An arginine projects from a helix of the target, a RelE/ParE family toxin from a Mobiluncus type II toxin-antitoxin system, and both chains of the starting antibody Fv meet around it. All structures and effects on binding described here are a model's predictions, presumably reasonable but never measured.

Target: MFIAPLAERQIDAIYAYLASALLVPETAIEIVDAIEEGILSLEVMPNQGALRKTGAYAGQYRQMFAGRFVIMYWVDDAARTVMVVAVKHTLQDF

Starting Fv: VH: EVQLVESGGGLVQPGGSLRLSCAASGFTISSYEIHWVRQAPGKGLEWVASILSAMGLTYYADSVKGRFTISADTSKNTAYLQMNSLRAEDTAVYYCARLGGLRPGDYDERMYWGQGTLVTVSS VL: DIQMTQSPSSLSASVGDRVTITCRASQSINNYLAWYQQKPGKAPKLLIYSASSLQSGVPSRFSGSRSGTDFTLTISSLQPEDFATYYCQQYLITPLTFGQGTKVEIK

Binder residues carry H: (heavy) or L: (light), target residues have no prefix, and numbering is sequential along each chain. The arginine, Arg9, forms a salt bridge with H:Glu33, while the light chain covers nearby Asp12 and Ala13. CDR-H2 reaches Ala56, Tyr57 and the terminal Phe94. The starting Fv is the current lead until a variant surpasses it, and only then are substitutions carried forward.

## Round 1

When you put H:Tyr59 to Phe, H:Leu99 to Gly and L:Tyr91 to Glu into the binder, predicted affinity falls. H:Tyr59 lies against Asp93 and Phe94 and hydrogen-bonds to the Phe94 backbone, while the L:Tyr91 backbone bonds to Arg9. Phenylalanine's missing hydroxyl may matter, but the variant cannot be placed reliably enough to tell.

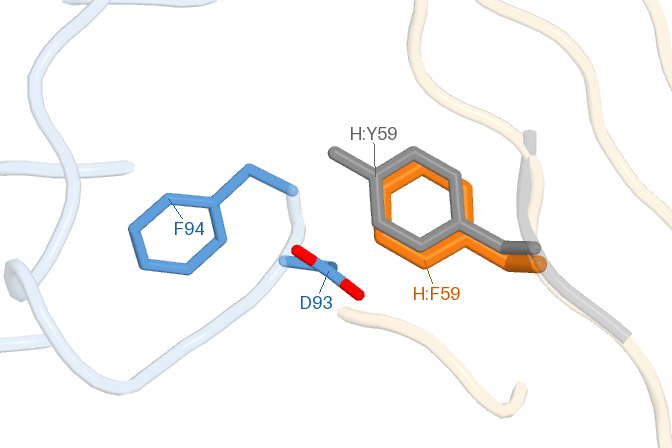
H:Tyr59 to Phe overlaid on the lead's pose near Asp93 and Phe94, with the old side chain gray, the new orange and target residues blue. Each close-up shows one of several predicted models, with close polar atoms joined by dashes; the text goes by what most predictions agree on, which may be fewer bonds.

## Round 2

The prediction for H:Tyr59 to Asn, H:Gly101 to Glu and H:Pro104 to Ala: affinity-reducing. H:Pro104 rests on Phe2 and Met83, and H:Gly101 skims Ala4, Pro5 and Leu6. The new contacts are uncertain, but less hydrocarbon and an added charge plausibly suit this nonpolar patch poorly.

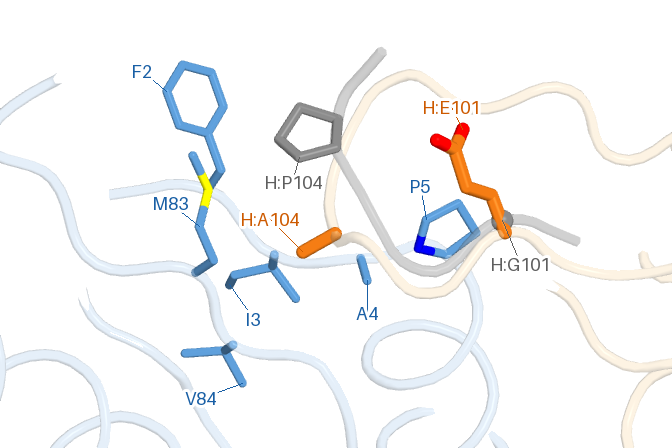
H:Pro104 to Ala and H:Gly101 to Glu overlaid on the lead's pose near Phe2, Pro5 and Met83.

## Round 3

Should H:Ala54 to Val and H:Pro104 to Ile be made, recognition is expected to deteriorate. H:Ala54 sits against Tyr57 and pairs backbone to backbone with Ala56. No dependable pose emerges; valine may crowd that pairing, or CDR-H3 may miss proline's rigidity.

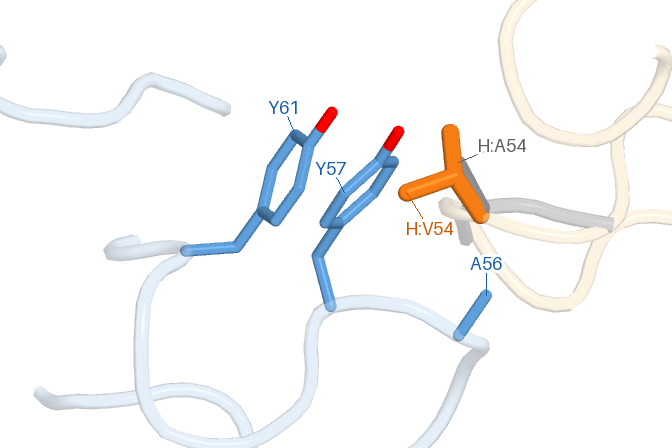
H:Ala54 to Val overlaid on the lead's pose near Ala56, Tyr57 and Tyr61.

## Round 4

With H:Tyr59 to Trp and L:Leu92 to Val in the binder, predicted affinity falls sharply. L:Leu92 spans Arg9, Asp12 and Ala13 on the helix. Valine may be too short for this, or tryptophan too bulky beside Phe94, though the variant's placement is unresolved.

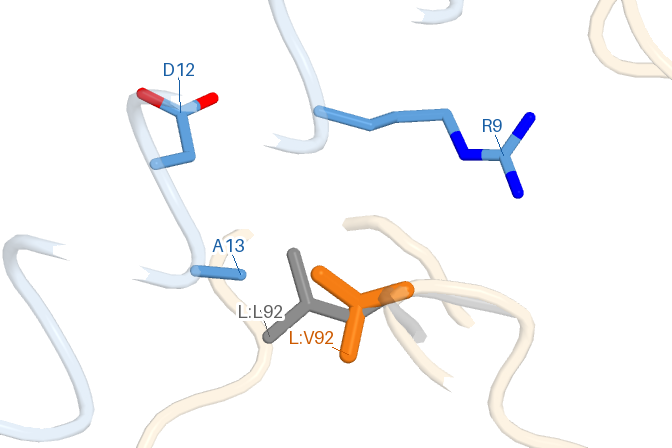
L:Leu92 to Val overlaid on the lead's pose near Arg9, Asp12 and Ala13.

## Round 5

The prediction for H:Ser30 to Phe, H:Ala54 to Gly and H:Gly56 to Ala: roughly affinity-neutral. H:Phe30 trades a hydrogen bond to Tyr57 for packing, and H:Ala56 also meets that ring, which H:Gly54 only grazes. H:Leu99 gains contact with Arg9.

Against this, the backbone bonds from H:Ser53 to Ala56 and from H:Met55 to Arg52 disappear, and H:Leu102 leaves Leu6. Gains and losses seem to cancel, and the current lead stays.

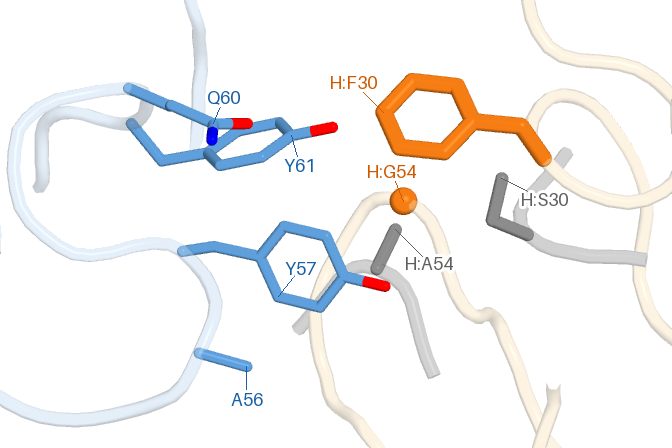
H:Ala54 to Gly and H:Ser30 to Phe beside Ala56, Tyr57 and Tyr61.

## Round 6

Should H:Gly101 to Ala, H:Leu102 to Ile and L:Leu92 to Tyr be made, recognition is expected to deteriorate greatly. In the lead, H:Leu102 touches Leu6 and L:Leu92 lies along the helix. Altered branching or a large ring could spoil either fit, but there is no trustworthy pose to check.

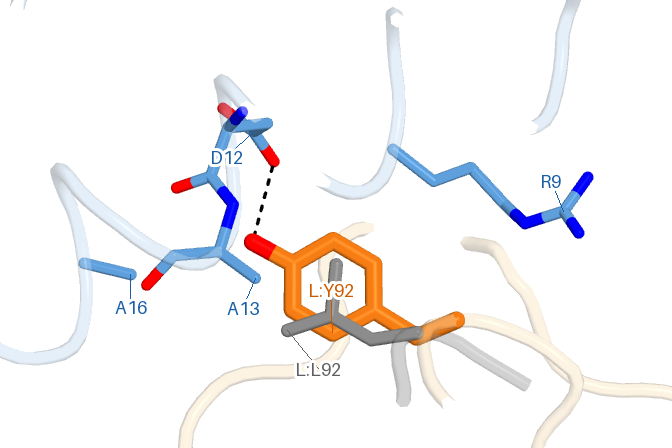
L:Leu92 to Tyr beside Arg9, Asp12, Ala13 and Ala16.

## Round 7

When you introduce H:Pro104 to Ile and H:Tyr107 to Glu, predicted affinity drops steeply. The original rings cover Phe2, Met83 and Pro5. Their replacements cannot be located with confidence, but glutamate is probably a poor partner for nonpolar Pro5.

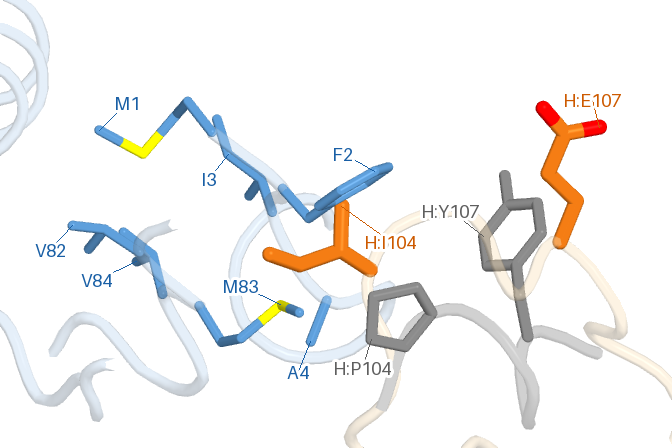
H:Pro104 to Ile and H:Tyr107 to Glu overlaid on the lead's pose near Phe2, Ile3 and Met83.

## Round 8

The prediction for H:Tyr59 to Asn and L:Asn30 to Leu: strongly affinity-enhancing. H:Asn59 keeps both the contact with Phe94 and the bond to its backbone, using a smaller side chain. L:Leu30 settles against Asp12, which the asparagine only brushes. Contacts of H:Leu52 with Leu6 and H:Met55 with Ala86 are lost.

A compact amide may fit the target's terminus better, yet the same substitution belongs to the losing set in round 2, so neither change can claim the gain alone. Both enter the current lead.

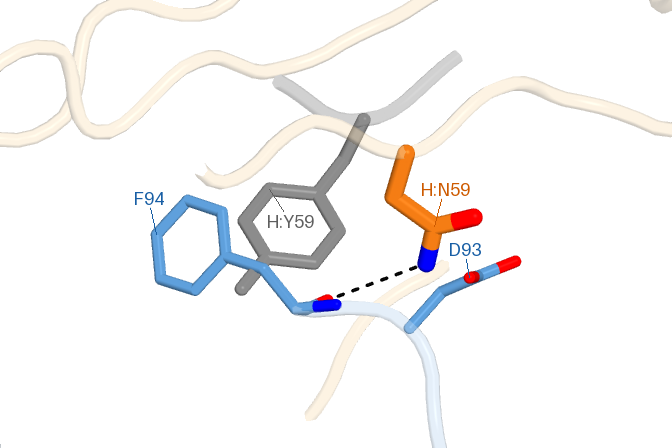
H:Tyr59 to Asn beside Asp93 and Phe94.

## Round 9

Should H:Leu102 to Val, L:Leu92 to Trp and L:Thr94 to Tyr be made, recognition is expected to deteriorate severely. H:Leu102 now rests on Val85, and L:Thr94 bonds to the backbone of the target's Phe94. The pose becomes uncertain, perhaps because two large rings crowd the helix and the terminus.

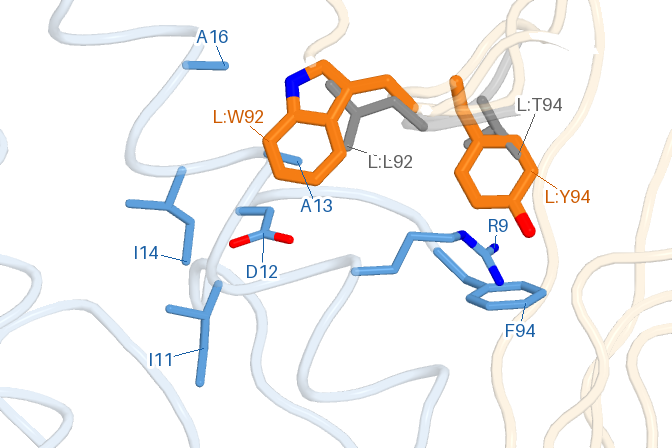
L:Leu92 to Trp and L:Thr94 to Tyr overlaid on the lead's pose near Arg9, Asp12 and Phe94.

## Round 10

When you put in H:Ala54 to Leu and H:Leu102 to Gly, predicted affinity falls. The binder shifts: H:Leu54 leaves Tyr57 for glancing contact with Tyr61, Trp74 and Met83, and H:Gly102 gives up Val85. H:Met55 loses Tyr61, and H:Leu57 loses Met72 and Phe94. A new backbone bond between L:Leu92 and Arg9 apparently cannot repay so much lost packing.

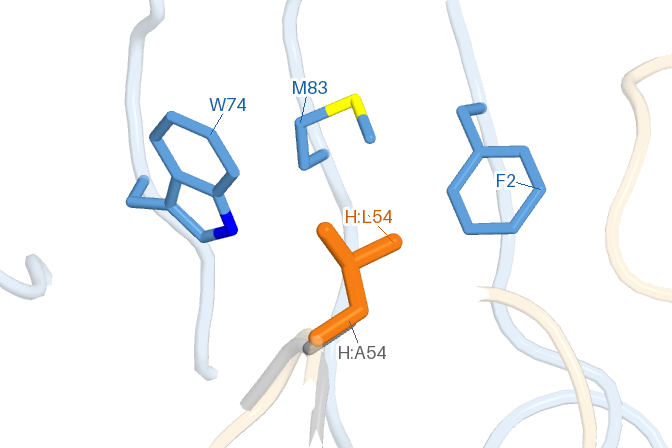
H:Ala54 to Leu near Phe2, Trp74 and Met83, with the old binder overlaid on the new pose.

## Round 11

The prediction for H:Arg103 to Val, L:Ser28 to Glu and L:Leu92 to Lys: strongly affinity-reducing. The first two positions make only marginal contact in the lead. Lysine could in principle pair with Asp12, but no settled pose supports this, and it may cover the helix less well than leucine.

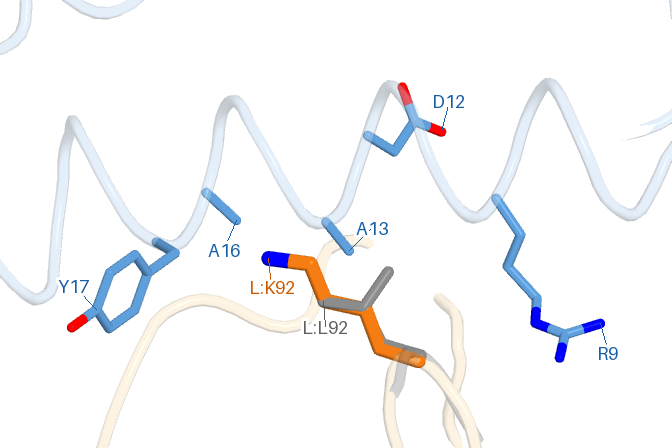
L:Leu92 to Lys overlaid on the lead's pose near Arg9, Asp12 and Ala13.

## Round 12

Should H:Thr58 to Val and L:Tyr91 to Asp be made, modelled recognition deteriorates greatly. H:Thr58 scarcely reaches Phe94, and L:Tyr91 bonds to Arg9 through its backbone, so an acid there need not point toward the arginine. The ring may support the loop, though the variant's geometry is unknown.

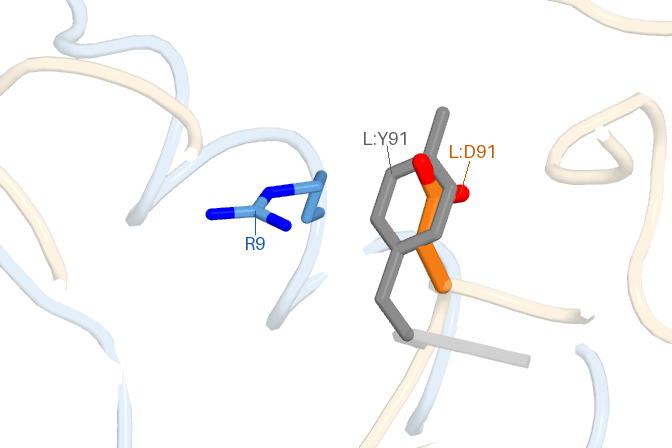
L:Tyr91 to Asp beside Arg9.

## Round 13

With H:Leu52 to Arg and L:Tyr32 to Phe in place, predicted affinity falls sharply. H:Leu52 abuts Phe94, while L:Tyr32 lies over Arg9 and Asp12 and hydrogen-bonds to the latter. Without a reliable pose, a buried charge and a missing hydroxyl are both plausible causes.

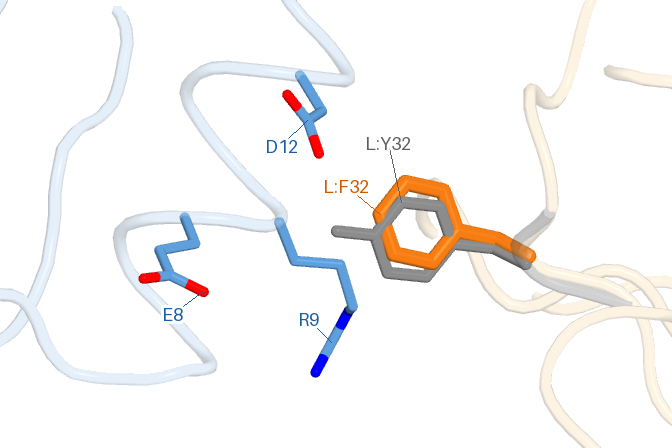
L:Tyr32 to Phe overlaid on the lead's pose near Glu8, Arg9 and Asp12.

## Round 14

The prediction for H:Glu33 to Arg and L:Tyr32 to Phe: strongly affinity-reducing. The salt-bridge partner of Arg9 becomes a like charge, and the hydroxyl serving Asp12 is again removed. Repulsion probably contributes, although the new arrangement is undetermined.

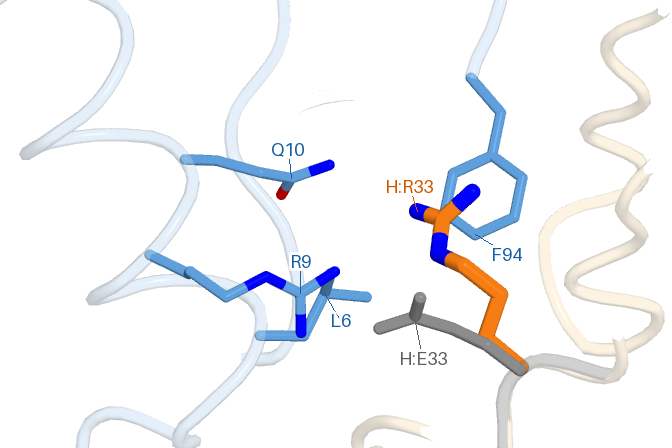
H:Glu33 to Arg overlaid on the lead's pose near Leu6, Arg9 and Phe94.

## Round 15

Should H:Ala54 to Ile and L:Tyr32 to Glu be made, recognition is expected to deteriorate severely. The variant finds no convincing position. Isoleucine may overfill alanine's place beside Tyr57, and glutamate may repel Asp12 where tyrosine donates a hydrogen bond.

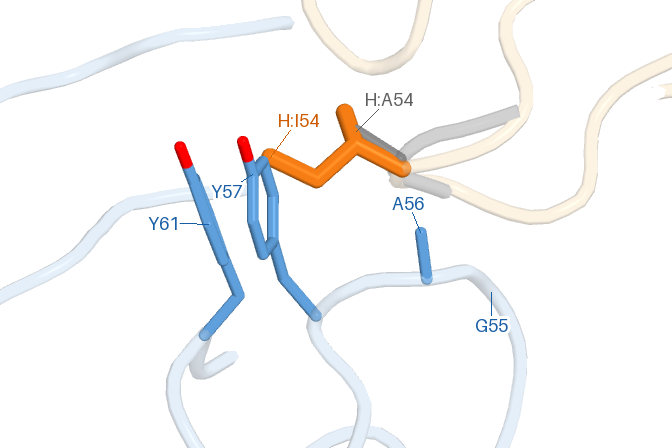
H:Ala54 to Ile overlaid on the lead's pose near Ala56, Tyr57 and Tyr61.

## Round 16

When you introduce H:Leu57 to Met and H:Arg103 to Tyr, predicted affinity drops steeply. H:Met57 keeps Phe94 but loses Met72, and H:Tyr103 exchanges a faint contact with Trp74 for one with Pro5. These modest changes do not explain so large a loss.

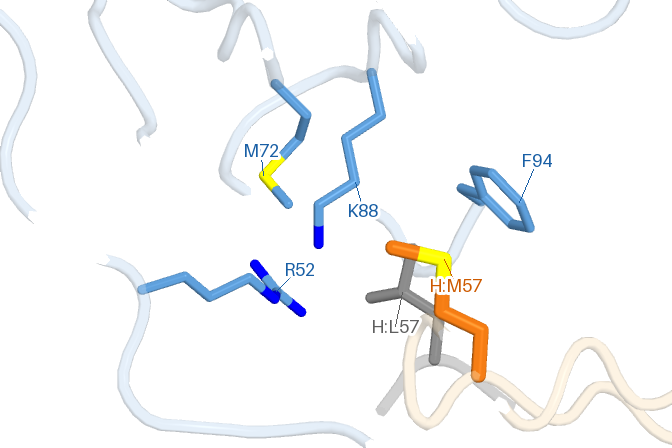
H:Leu57 to Met beside Arg52, Met72, Lys88 and Phe94.

## Round 17

The prediction for H:Leu52 to Val and L:Tyr91 to Pro: affinity-reducing. The shorter H:Val52 loses Phe94 and merely grazes Leu6. L:Pro91 retains the backbone bond to Arg9, so the cost may lie in reduced packing or in the missing tyrosine ring.

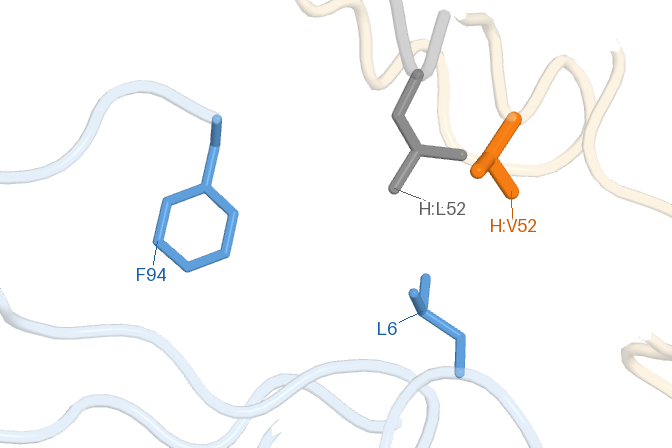
H:Leu52 to Val beside Leu6 and Phe94.

## Round 18

Should H:Ser30 to Ile, H:Ser53 to Pro and L:Leu30 to Pro be made, recognition is expected to improve greatly. Both serines hardly reach the target in the lead. H:Ile30 now presses against Ala56 and Tyr57, and H:Pro53 bonds backbone to backbone with Ala56, perhaps because its ring holds the loop in a suitable shape.

L:Pro30 gives up Asp12 and has no lasting target contact, while H:Tyr107 gains Ile3 and Ala4. The contributions cannot be separated, and all three substitutions are kept.

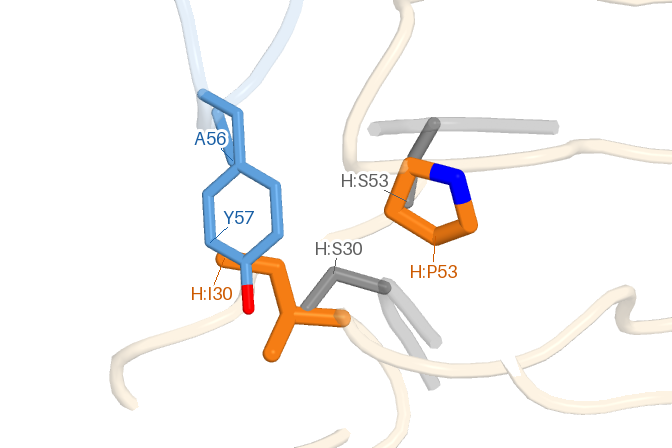
H:Ser30 to Ile and H:Ser53 to Pro beside Ala56 and Tyr57.

## What the site asks for

The round 18 design is the best overall, with predicted binding far better than at the start. It carries H:Ile30, H:Pro53, H:Asn59 and L:Pro30.

Final Fv: VH: EVQLVESGGGLVQPGGSLRLSCAASGFTIISYEIHWVRQAPGKGLEWVASILPAMGLTNYADSVKGRFTISADTSKNTAYLQMNSLRAEDTAVYYCARLGGLRPGDYDERMYWGQGTLVTVSS VL: DIQMTQSPSSLSASVGDRVTITCRASQSIPNYLAWYQQKPGKAPKLLIYSASSLQSGVPSRFSGSRSGTDFTLTISSLQPEDFATYYCQQYLITPLTFGQGTKVEIK

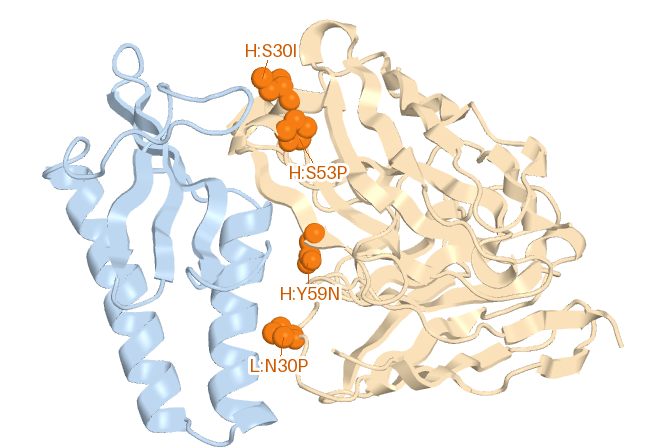
The final complex, with the target pale blue, the binder pale orange and side chains that differ from the start as orange spheres.

Because every round combines substitutions, preferences at single positions are inferences. On the helix, the predictions favor an acid at H:33 facing Arg9, a tyrosine at L:32 bonding to Asp12, and L:Tyr91 and L:Leu92 covering the arginine. Around Phe94 they favor leucines at H:52 and H:57, with compact hydrogen-bonding side chains at H:59 and L:94. At Ala56 and Tyr57 they favor close backbone pairing through H:Pro53 and a small H:Ala54, flanked by nonpolar H:Ile30 and H:Met55. In CDR-H3, H:Leu102, H:Pro104 and H:Tyr107 cover the nonpolar surface around Val85, Met83 and the target's N-terminus.

The predictions disfavor like charges opposite Arg9 or Asp12, acids against the nonpolar patch, bulky side chains at H:54, and every replacement tried for L:Tyr91, L:Leu92, H:Leu102 or H:Pro104.